Our target is a RimI-like enzyme from Listeriaceae, named for its resemblance to the acetylase of ribosomal protein S18. The site we are looking at is a loop bearing proline, glycine and leucine, together with neighboring strands and one face of a helix.

Here is the target sequence: MPIHITSQTESDIPELWEIEKSVMIKGTTPHVVSENDYEQFKKDVMRQNMLVARNEDGIILGSLVYHSPGLAPSRQKQWLFGMSVAKHAQGQGVGRQLIEHLIELGKQNGIGKIALRVMAANTNALHFYQHLGFEQEAYFKREFWLEDTWMDDYQLAYYLD

And here is the starting design, an 83-residue minibinder: MEFIFEVTVEGRLETYSLARLVDEEGRRVVRVRRVTADGTTTTITLPADATKDQVFEAIDRIEDERAAGGIQLHKDDLEKWLS

The predicted pose of the binder on its target:
């Protein structure tokens, strides 16, 4: 499927919000979003480094945000990222293309590692990233207390050089 | 004289505050403080002549990496305050 990837614009926000609500649900994230989060979401989107994937019709299929893991100069050679793919677009190479775009952008910017957190219960995401060559670099036992149970978390990394 | 910002971690607000003040021994300091939603407070105190990088390092030591995205949104304003 042909996919066009660009930075976000303000007009993207309503579509991005609908995707966020549909994928930030129990079992995928420790932070489930609600309608009360919309105004903050709008502010955050325009301040973030974001990639937006669209089909030929301009419909948003997914997005990826990335940032430094800290403010100190020693933390400026890696990016942490998070990705959301619309449910109807999942399994169609959208996530792979967003990641490939981020990797190329990272190489252009002297980035040596991209990394993300994935909840251990999210086995589909774990398999997806491992298939793309991400490696486990950390495992956090009892990272979240959600719905009266402990949830573990992974950190996965891809090294660019 | 005080710079304050909030970030959301796991659906809960955490408040960061930085202040230039004089400690009990009369020394000028920069106090970096985080208060979590449950009221837990973490504080690092730096000399008043601490560099921007030293302040950034102190914030990084206090924060969980899960908060890093939210803290990045305030970097430019914090740099202005430190200048």
């Amino acid at each position: 499927m042909p996919i066009h990837i660009t930075s976000q614009t303000e007009s993207d926000i309503p579509e991005l919000w609908e995707i966020e609500k549909s994928v930030m649900i129990k079992g995928t994230t420790p932070h489930v979003v609600s309608e009360n989060d919309y105004e903050q979401f709008k502010k955050d989107v325009m301040r973030q480094n974001m990639l937006v994937a669209r089909n030929e019709d301009g419909i948003i299929l997914g997005s990826l945000v990335y940032h430094s893991p800290g403010l100190a100069p020693s933390r400026q050679k890696q990016w942490l990222f998070g990705m959301s793919v619309a449910k109807h677009a999942q399994g169609q190479g959208v996530g792979r293309q967003l990641i490939e775009h981020l990797i190329e952008l990272g190489k252009q910017n002297g980035i040596g590692k991209i990394a993300l957190r994935v909840m251990a219960a999210n086995t589909n995401a774990l398999h997806f990233y491992q298939h793309l060559g991400f490696e486990q670099e950390a495992y956090f036992k009892r990272e979240f207390w959600l719905e009266d149970t402990w949830m573990d978390d992974y950190q996965l990394a891809y090294y660019l050089d | 004289m005080e710079f304050i910002f909030e970030v959301t971690v796991e659906g809960r607000l955490e408040t960061y505050s930085l202040a230039r003040l004089v400690d009990e021994e009369g020394r000028r300091v920069v106090r970096v403080r985080r208060v979590t939603a449950d009221g837990t407070t973490t504080t690092i105190t730096l000399p008043a002549d601490a560099t921007k990088d030293q302040v950034f390092e102190a914030i990084d030591r206090i924060e969980d990496e899960r908060a890093a995205g939210g803290i990045q949104l305030h970097k430019d304003d914090l740099e202005k305050w430190l200048s």

Every structure and change in binding here is computed, and none is measured in the lab. At the start, binder residues F56, I59, I71 and K75 gather around the target's L71, while binder D60 and Q72 hydrogen-bond to the backbone of that loop. Each variant is made from the best design so far, which we call the baseline.

We begin with F56L and A68H. F56, in the binder's first helix, rests on target L71, and A68, in its second helix, on target P69. In this variant, the binder's predicted hold on the target is far weaker. No reliable complex emerges. Leucine may cover too little, or histidine may crowd the proline, but we cannot separate the two.

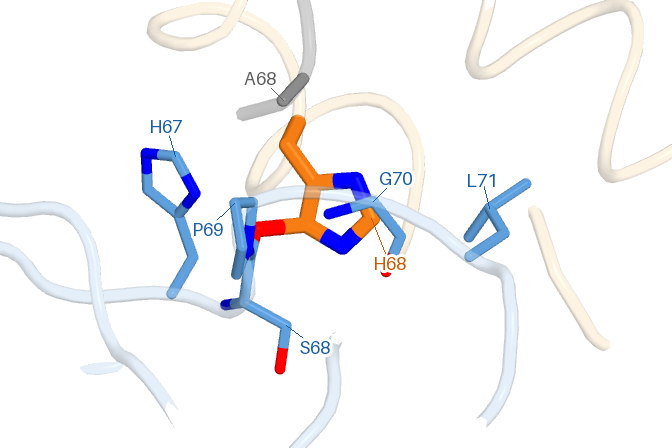
A68H beside target P69 and G70, with the old side chain in gray, the new one in orange and target residues in blue. Each close-up shows one of several predicted models, with close polar atoms joined by dashes; only those that persist from model to model count as bonds in the text.

Next we pair A68R with I71L, changing the second helix where it meets target P69 and L71. Incorporating them is expected to reduce affinity sharply. The binder's placement becomes uncertain. Arginine may be too large for the alanine's space, and leucine's different branching could matter too.

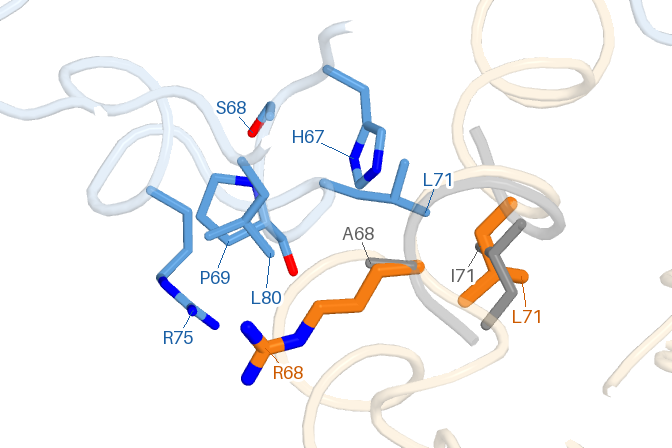
A68R and I71L near target P69, L71 and R75.

Further along that helix, binder L73 lies against target D44, R47 and Q48, with a backbone hydrogen bond to R47. L73R leaves the design a much weaker predicted binder. There are no trustworthy new contacts, but a positive charge beside target R47 is a plausible problem.

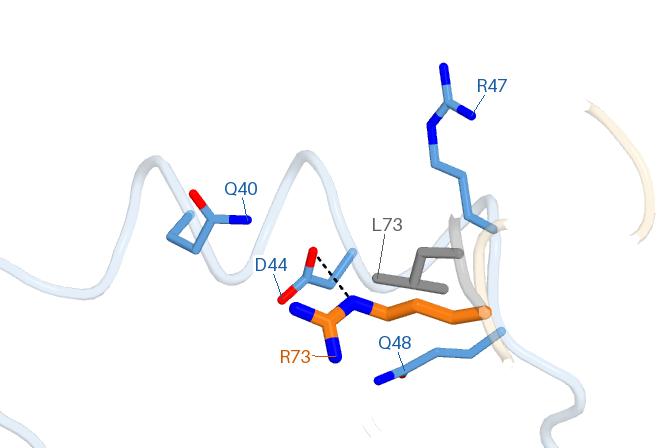
L73R among target Q40, D44, R47 and Q48.

Q72S shortens the binder glutamine that hydrogen-bonds to the backbone of target G70. Set against the baseline, its computed binding is far worse. The complex is poorly defined, perhaps because serine cannot reach that backbone.

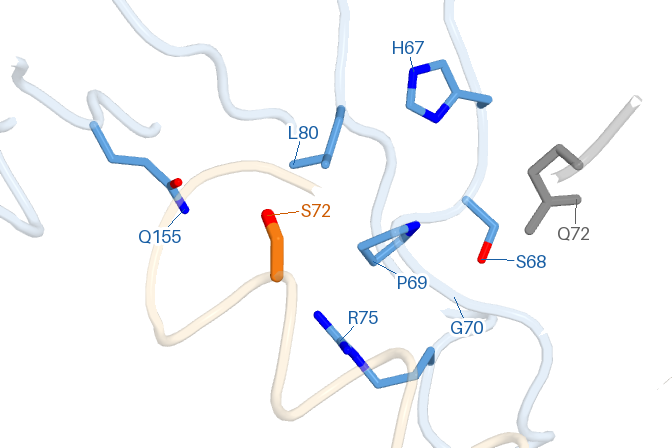
Q72S, laid onto the earlier design's pose, near target P69 and G70.

Now consider R66G. This second-helix arginine forms a salt bridge with target E143 and touches F144, but also sits near the target's positive R117. With R66G, the modelled hold on the target is much weaker. No convincing arrangement remains. Glycine removes the charge conflict, but probably at the cost of packing and helix stability.

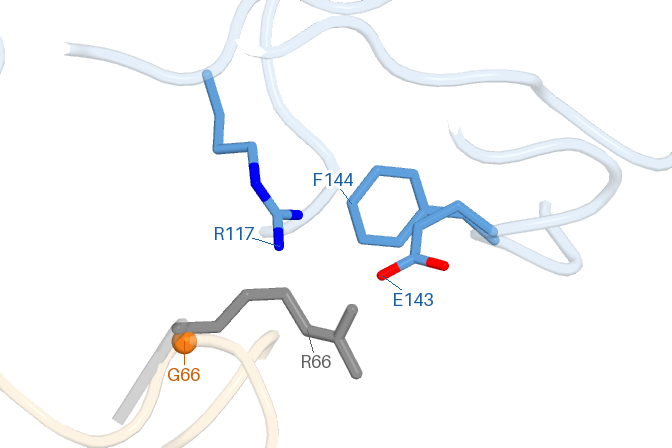
R66G, overlaid on the earlier pose, with target R117, E143 and F144.

H74F changes a second-helix residue that only grazes target R47. Incorporating it is predicted to reduce affinity greatly. The binder can no longer be placed with confidence, and so slight an original contact does not explain why.

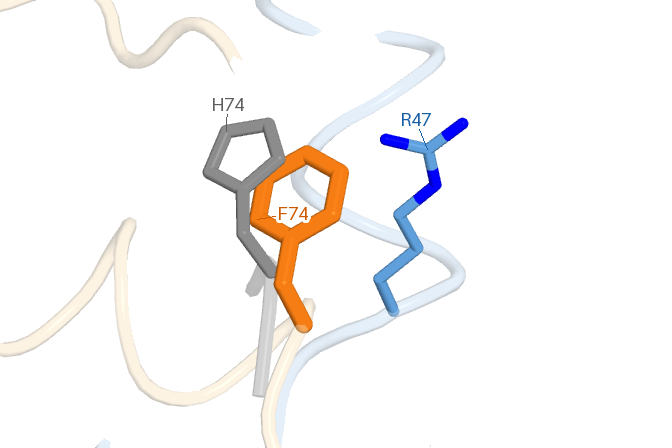
H74F beside target R47.

We return to the binder's link with target G70, this time with Q72N, which keeps the amide. The replacement leaves a far weaker binder in the prediction. Again there is no dependable complex. Asparagine and serine are both shorter than glutamine, which suggests that reach matters here.

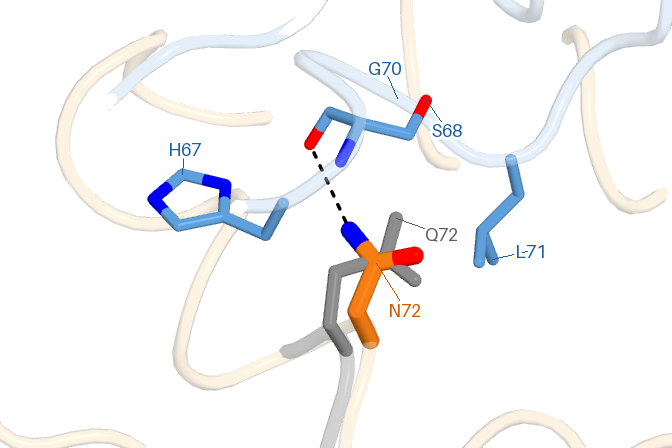
Q72N near target S68, G70 and L71.

D77Q neutralizes a second-helix aspartate that forms a salt bridge with target R47. Compared with the baseline, its predicted binding is much worse. The docking is uncertain, and the lost charge pair may be responsible.

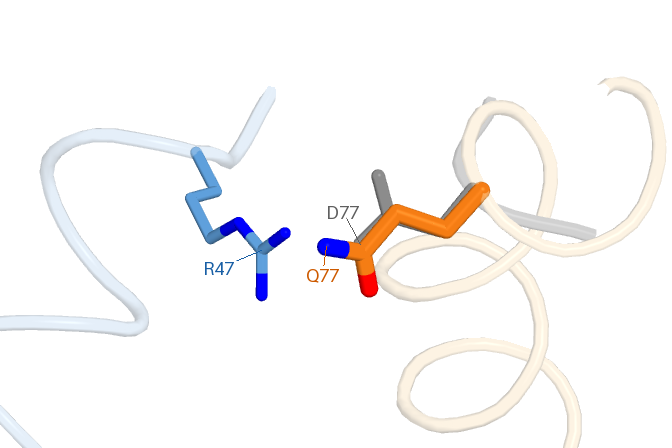
D77Q, placed on the earlier pose, with target R47.

I71M puts a flexible chain where the binder's isoleucine meets target L71. In this variant, the computed hold is far weaker. We get no reliable contacts, but since methionine is also hydrophobic, the shape of isoleucine seems to count.

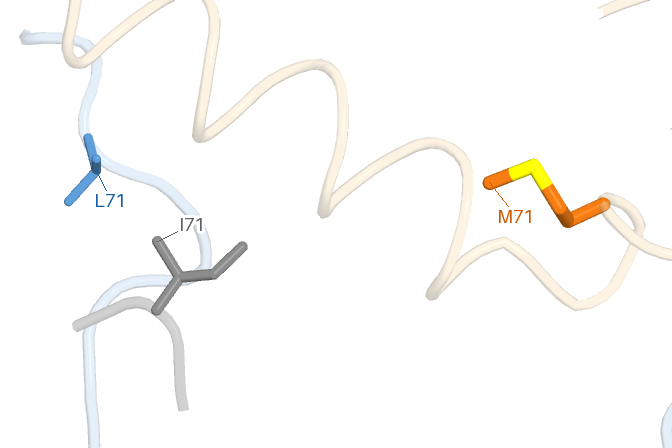
I71M, overlaid on the earlier pose, beside target L71.

Now we combine R66F and L73F. The binder's arginine sits by target R117, E143 and F144, and its leucine by target D44, R47 and Q48. Incorporating the pair is expected to boost affinity, and this becomes the baseline.

F66 packs against target L80, L116, R117 and Q155 and makes a backbone hydrogen bond to H67. F73 keeps the leucine's neighbors, though not its hydrogen bond. The salt bridge to target E143 goes, as do the contacts of binder E10 with target F144 and binder G11 with target H31. A ring at 66 plausibly relieves repulsion while covering nonpolar surface, but neither replacement can take the credit alone.

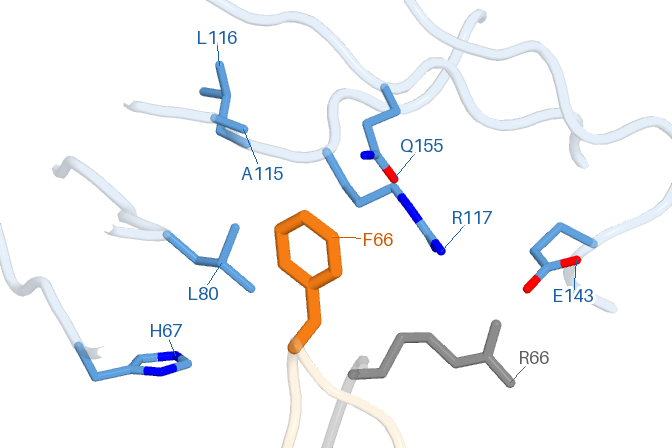
R66F among target H67, L80, L116, R117 and Q155.

On that background we try D53L and G69E. Binder D53, in the first helix, touches target P73, while G69, in the second, just brushes target H67. The pair leaves a much weaker predicted binder. No clear bound arrangement is found. There may be no room for glutamate at 69, although losing the aspartate could also contribute.

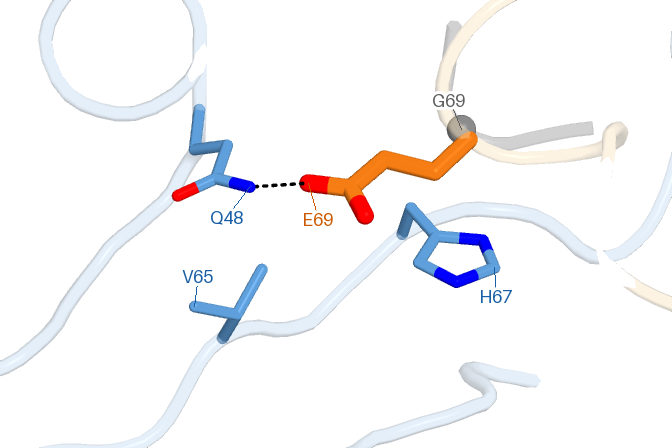
G69E near target Q48, V65 and H67.

F66D puts an acid in place of the binder ring lying against target L80, L116, R117 and Q155. Judged against the baseline, its modelled binding is far worse. The interface is unresolved. Aspartate might have paired with R117, but like glycine it probably offers too little surface for packing.

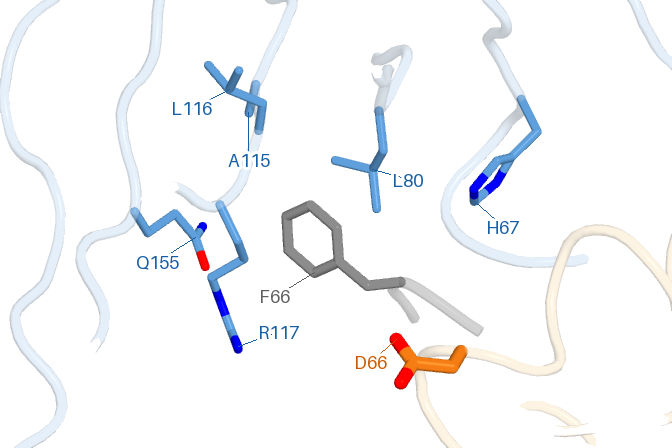
F66D, laid onto the earlier pose, with target L80, L116 and R117.

Next door is E65Y. In the baseline, binder E65 contacts target P69 and L80 and forms a salt bridge with R75. In the E65Y variant, the predicted hold is stronger, so we carry it forward. Tyrosine lies against target L80 and R117, while binder E10 picks up target P30 and binder F56 picks up target A72. Aromatic packing against the strands appears to be worth more than the salt bridge.

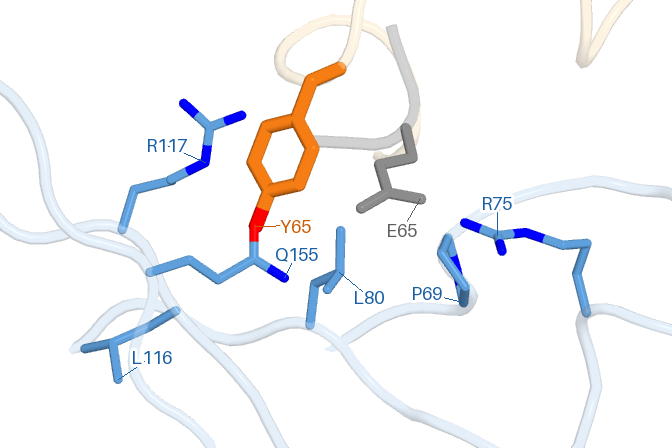
E65Y with target P69, R75, L80 and R117.

E63A trims a binder loop residue at the fringe of target P69 and G70. Incorporating it is predicted to raise affinity, and it joins the baseline. Alanine makes no consistent contact with the target, so the contacts do not explain the gain. It may help the link between the helices adopt a suitable shape.

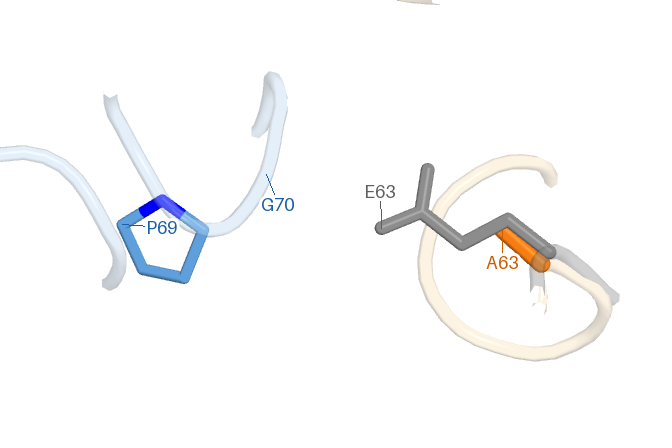
E63A near target P69 and G70.

Now take E10Q with I71R. E10, in a binder loop, touches target P30 and makes a backbone hydrogen bond to H31, while binder I71 rests on target L71. These replacements leave a far weaker binder by computation. Q10 keeps the hydrogen bond and shifts its packing to H31. R71 bonds to the backbone of target P69, and binder Y65 to target Q155. Despite these added bonds, position 71 no longer packs against L71. That is the likelier cause, given the other variants there, though Q10 may contribute.

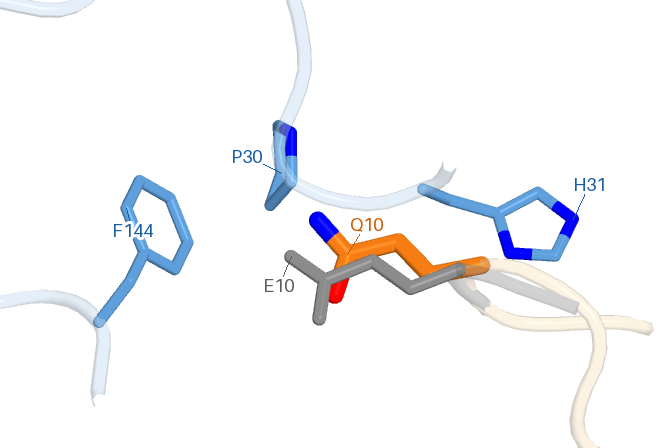
E10Q with target P30, H31 and F144.

D60T comes together with F73I. Binder D60, in the first helix, nestles against target G70 and L71 and bonds to the backbone of L71 and A72. Binder F73 covers target D44, R47 and Q48. Relative to the baseline, predicted binding is much worse.

T60 keeps both backbone partners but packs against A72, and I73 keeps its neighbors and adds a backbone bond to R47. Binder E10, E57 and Y65 gain contacts with target F144, A72 and Q155, respectively. However, binder E10 loses its bond to target H31, and binder Q72 its bond to target G70. The grip on the loop may have shifted, and either replacement could be responsible.

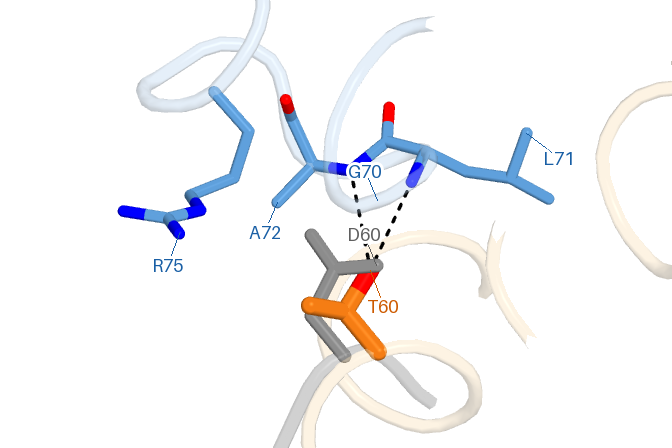
D60T beside target G70, L71 and A72.

L78R changes a second-helix leucine that hardly reaches target L71. In this variant, the expected hold is far weaker. The binder has no well-defined position. That faint contact explains little, though a charge could disturb the nonpolar cluster nearby or the binder's own fold.

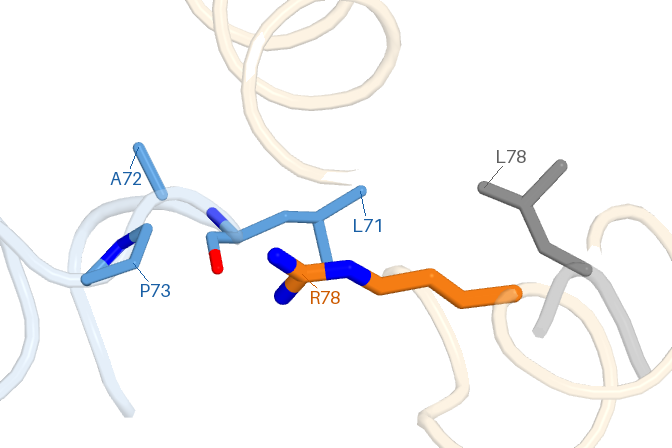
L78R, placed on the earlier pose, near target L71, A72 and P73.

E10W and K75T change the binder's loop contact with target P30 and H31 and its second-helix contact with target L71. Incorporating both is predicted to leave affinity about the same, so the baseline stays. W10 lies across P30 and H31 and retains the backbone bond, T75 scarcely meets L71, and binder Y65 gains a hydrogen bond to target Q155. A gain may offset a loss, or neither may matter much.

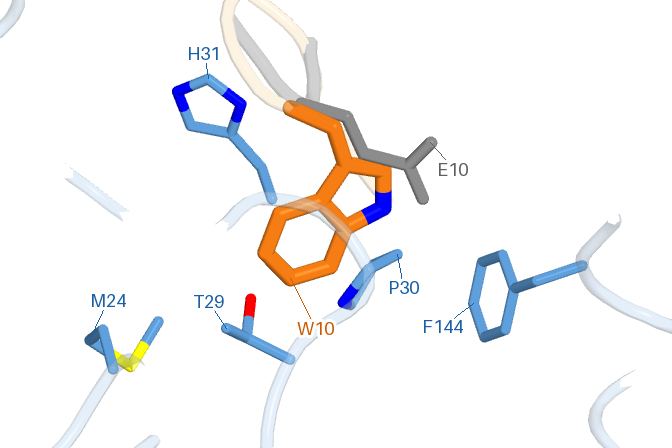
E10W near target T29, P30, H31 and F144.

The best design overall therefore carries E63A, E65Y, R66F and L73F. Its predicted binding is far better than that of the starting design, and its interface is modelled with confidence.

Here is its sequence: MEFIFEVTVEGRLETYSLARLVDEEGRRVVRVRRVTADGTTTTITLPADATKDQVFEAIDRIADYFAAGGIQFHKDDLEKWLS

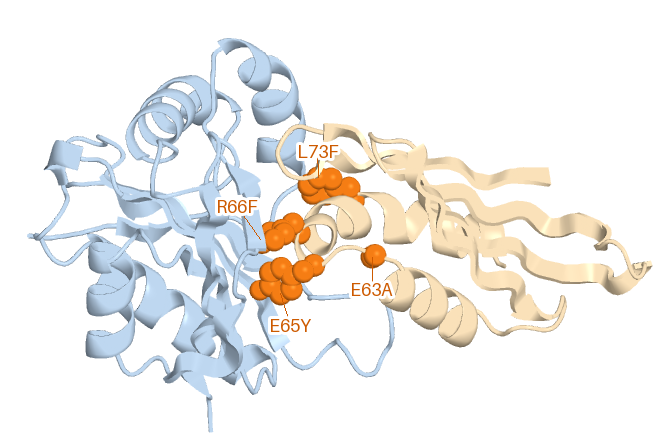
The whole final complex, with the target in pale blue, the binder in pale orange and side chains that differ from the start as orange spheres.

So what does this target want from a binder? The predictions favor a closely fitted nonpolar cradle for target L71, built from binder F56, I59 and I71, with K75 apparently more negotiable. They favor keeping binder D60 and the full length of Q72 to hydrogen-bond to that loop's backbone. Small residues at 63, 68 and 69 also look preferable, although 68 and 69 were only changed alongside other positions.

Beside the loop, the predictions favor aromatic rings. In the final complex, binder Y65 lies against target L80, R117 and Q155, binder F66 now meets target R117 and F144, and binder F73 covers target D44, R47 and Q48. They disfavor glycine or aspartate at 66, arginine at 73 or 78 and probably at 71, phenylalanine at 74 and glutamine at 77. Above all, they favor preserving the fit around the target's loop over collecting extra hydrogen bonds.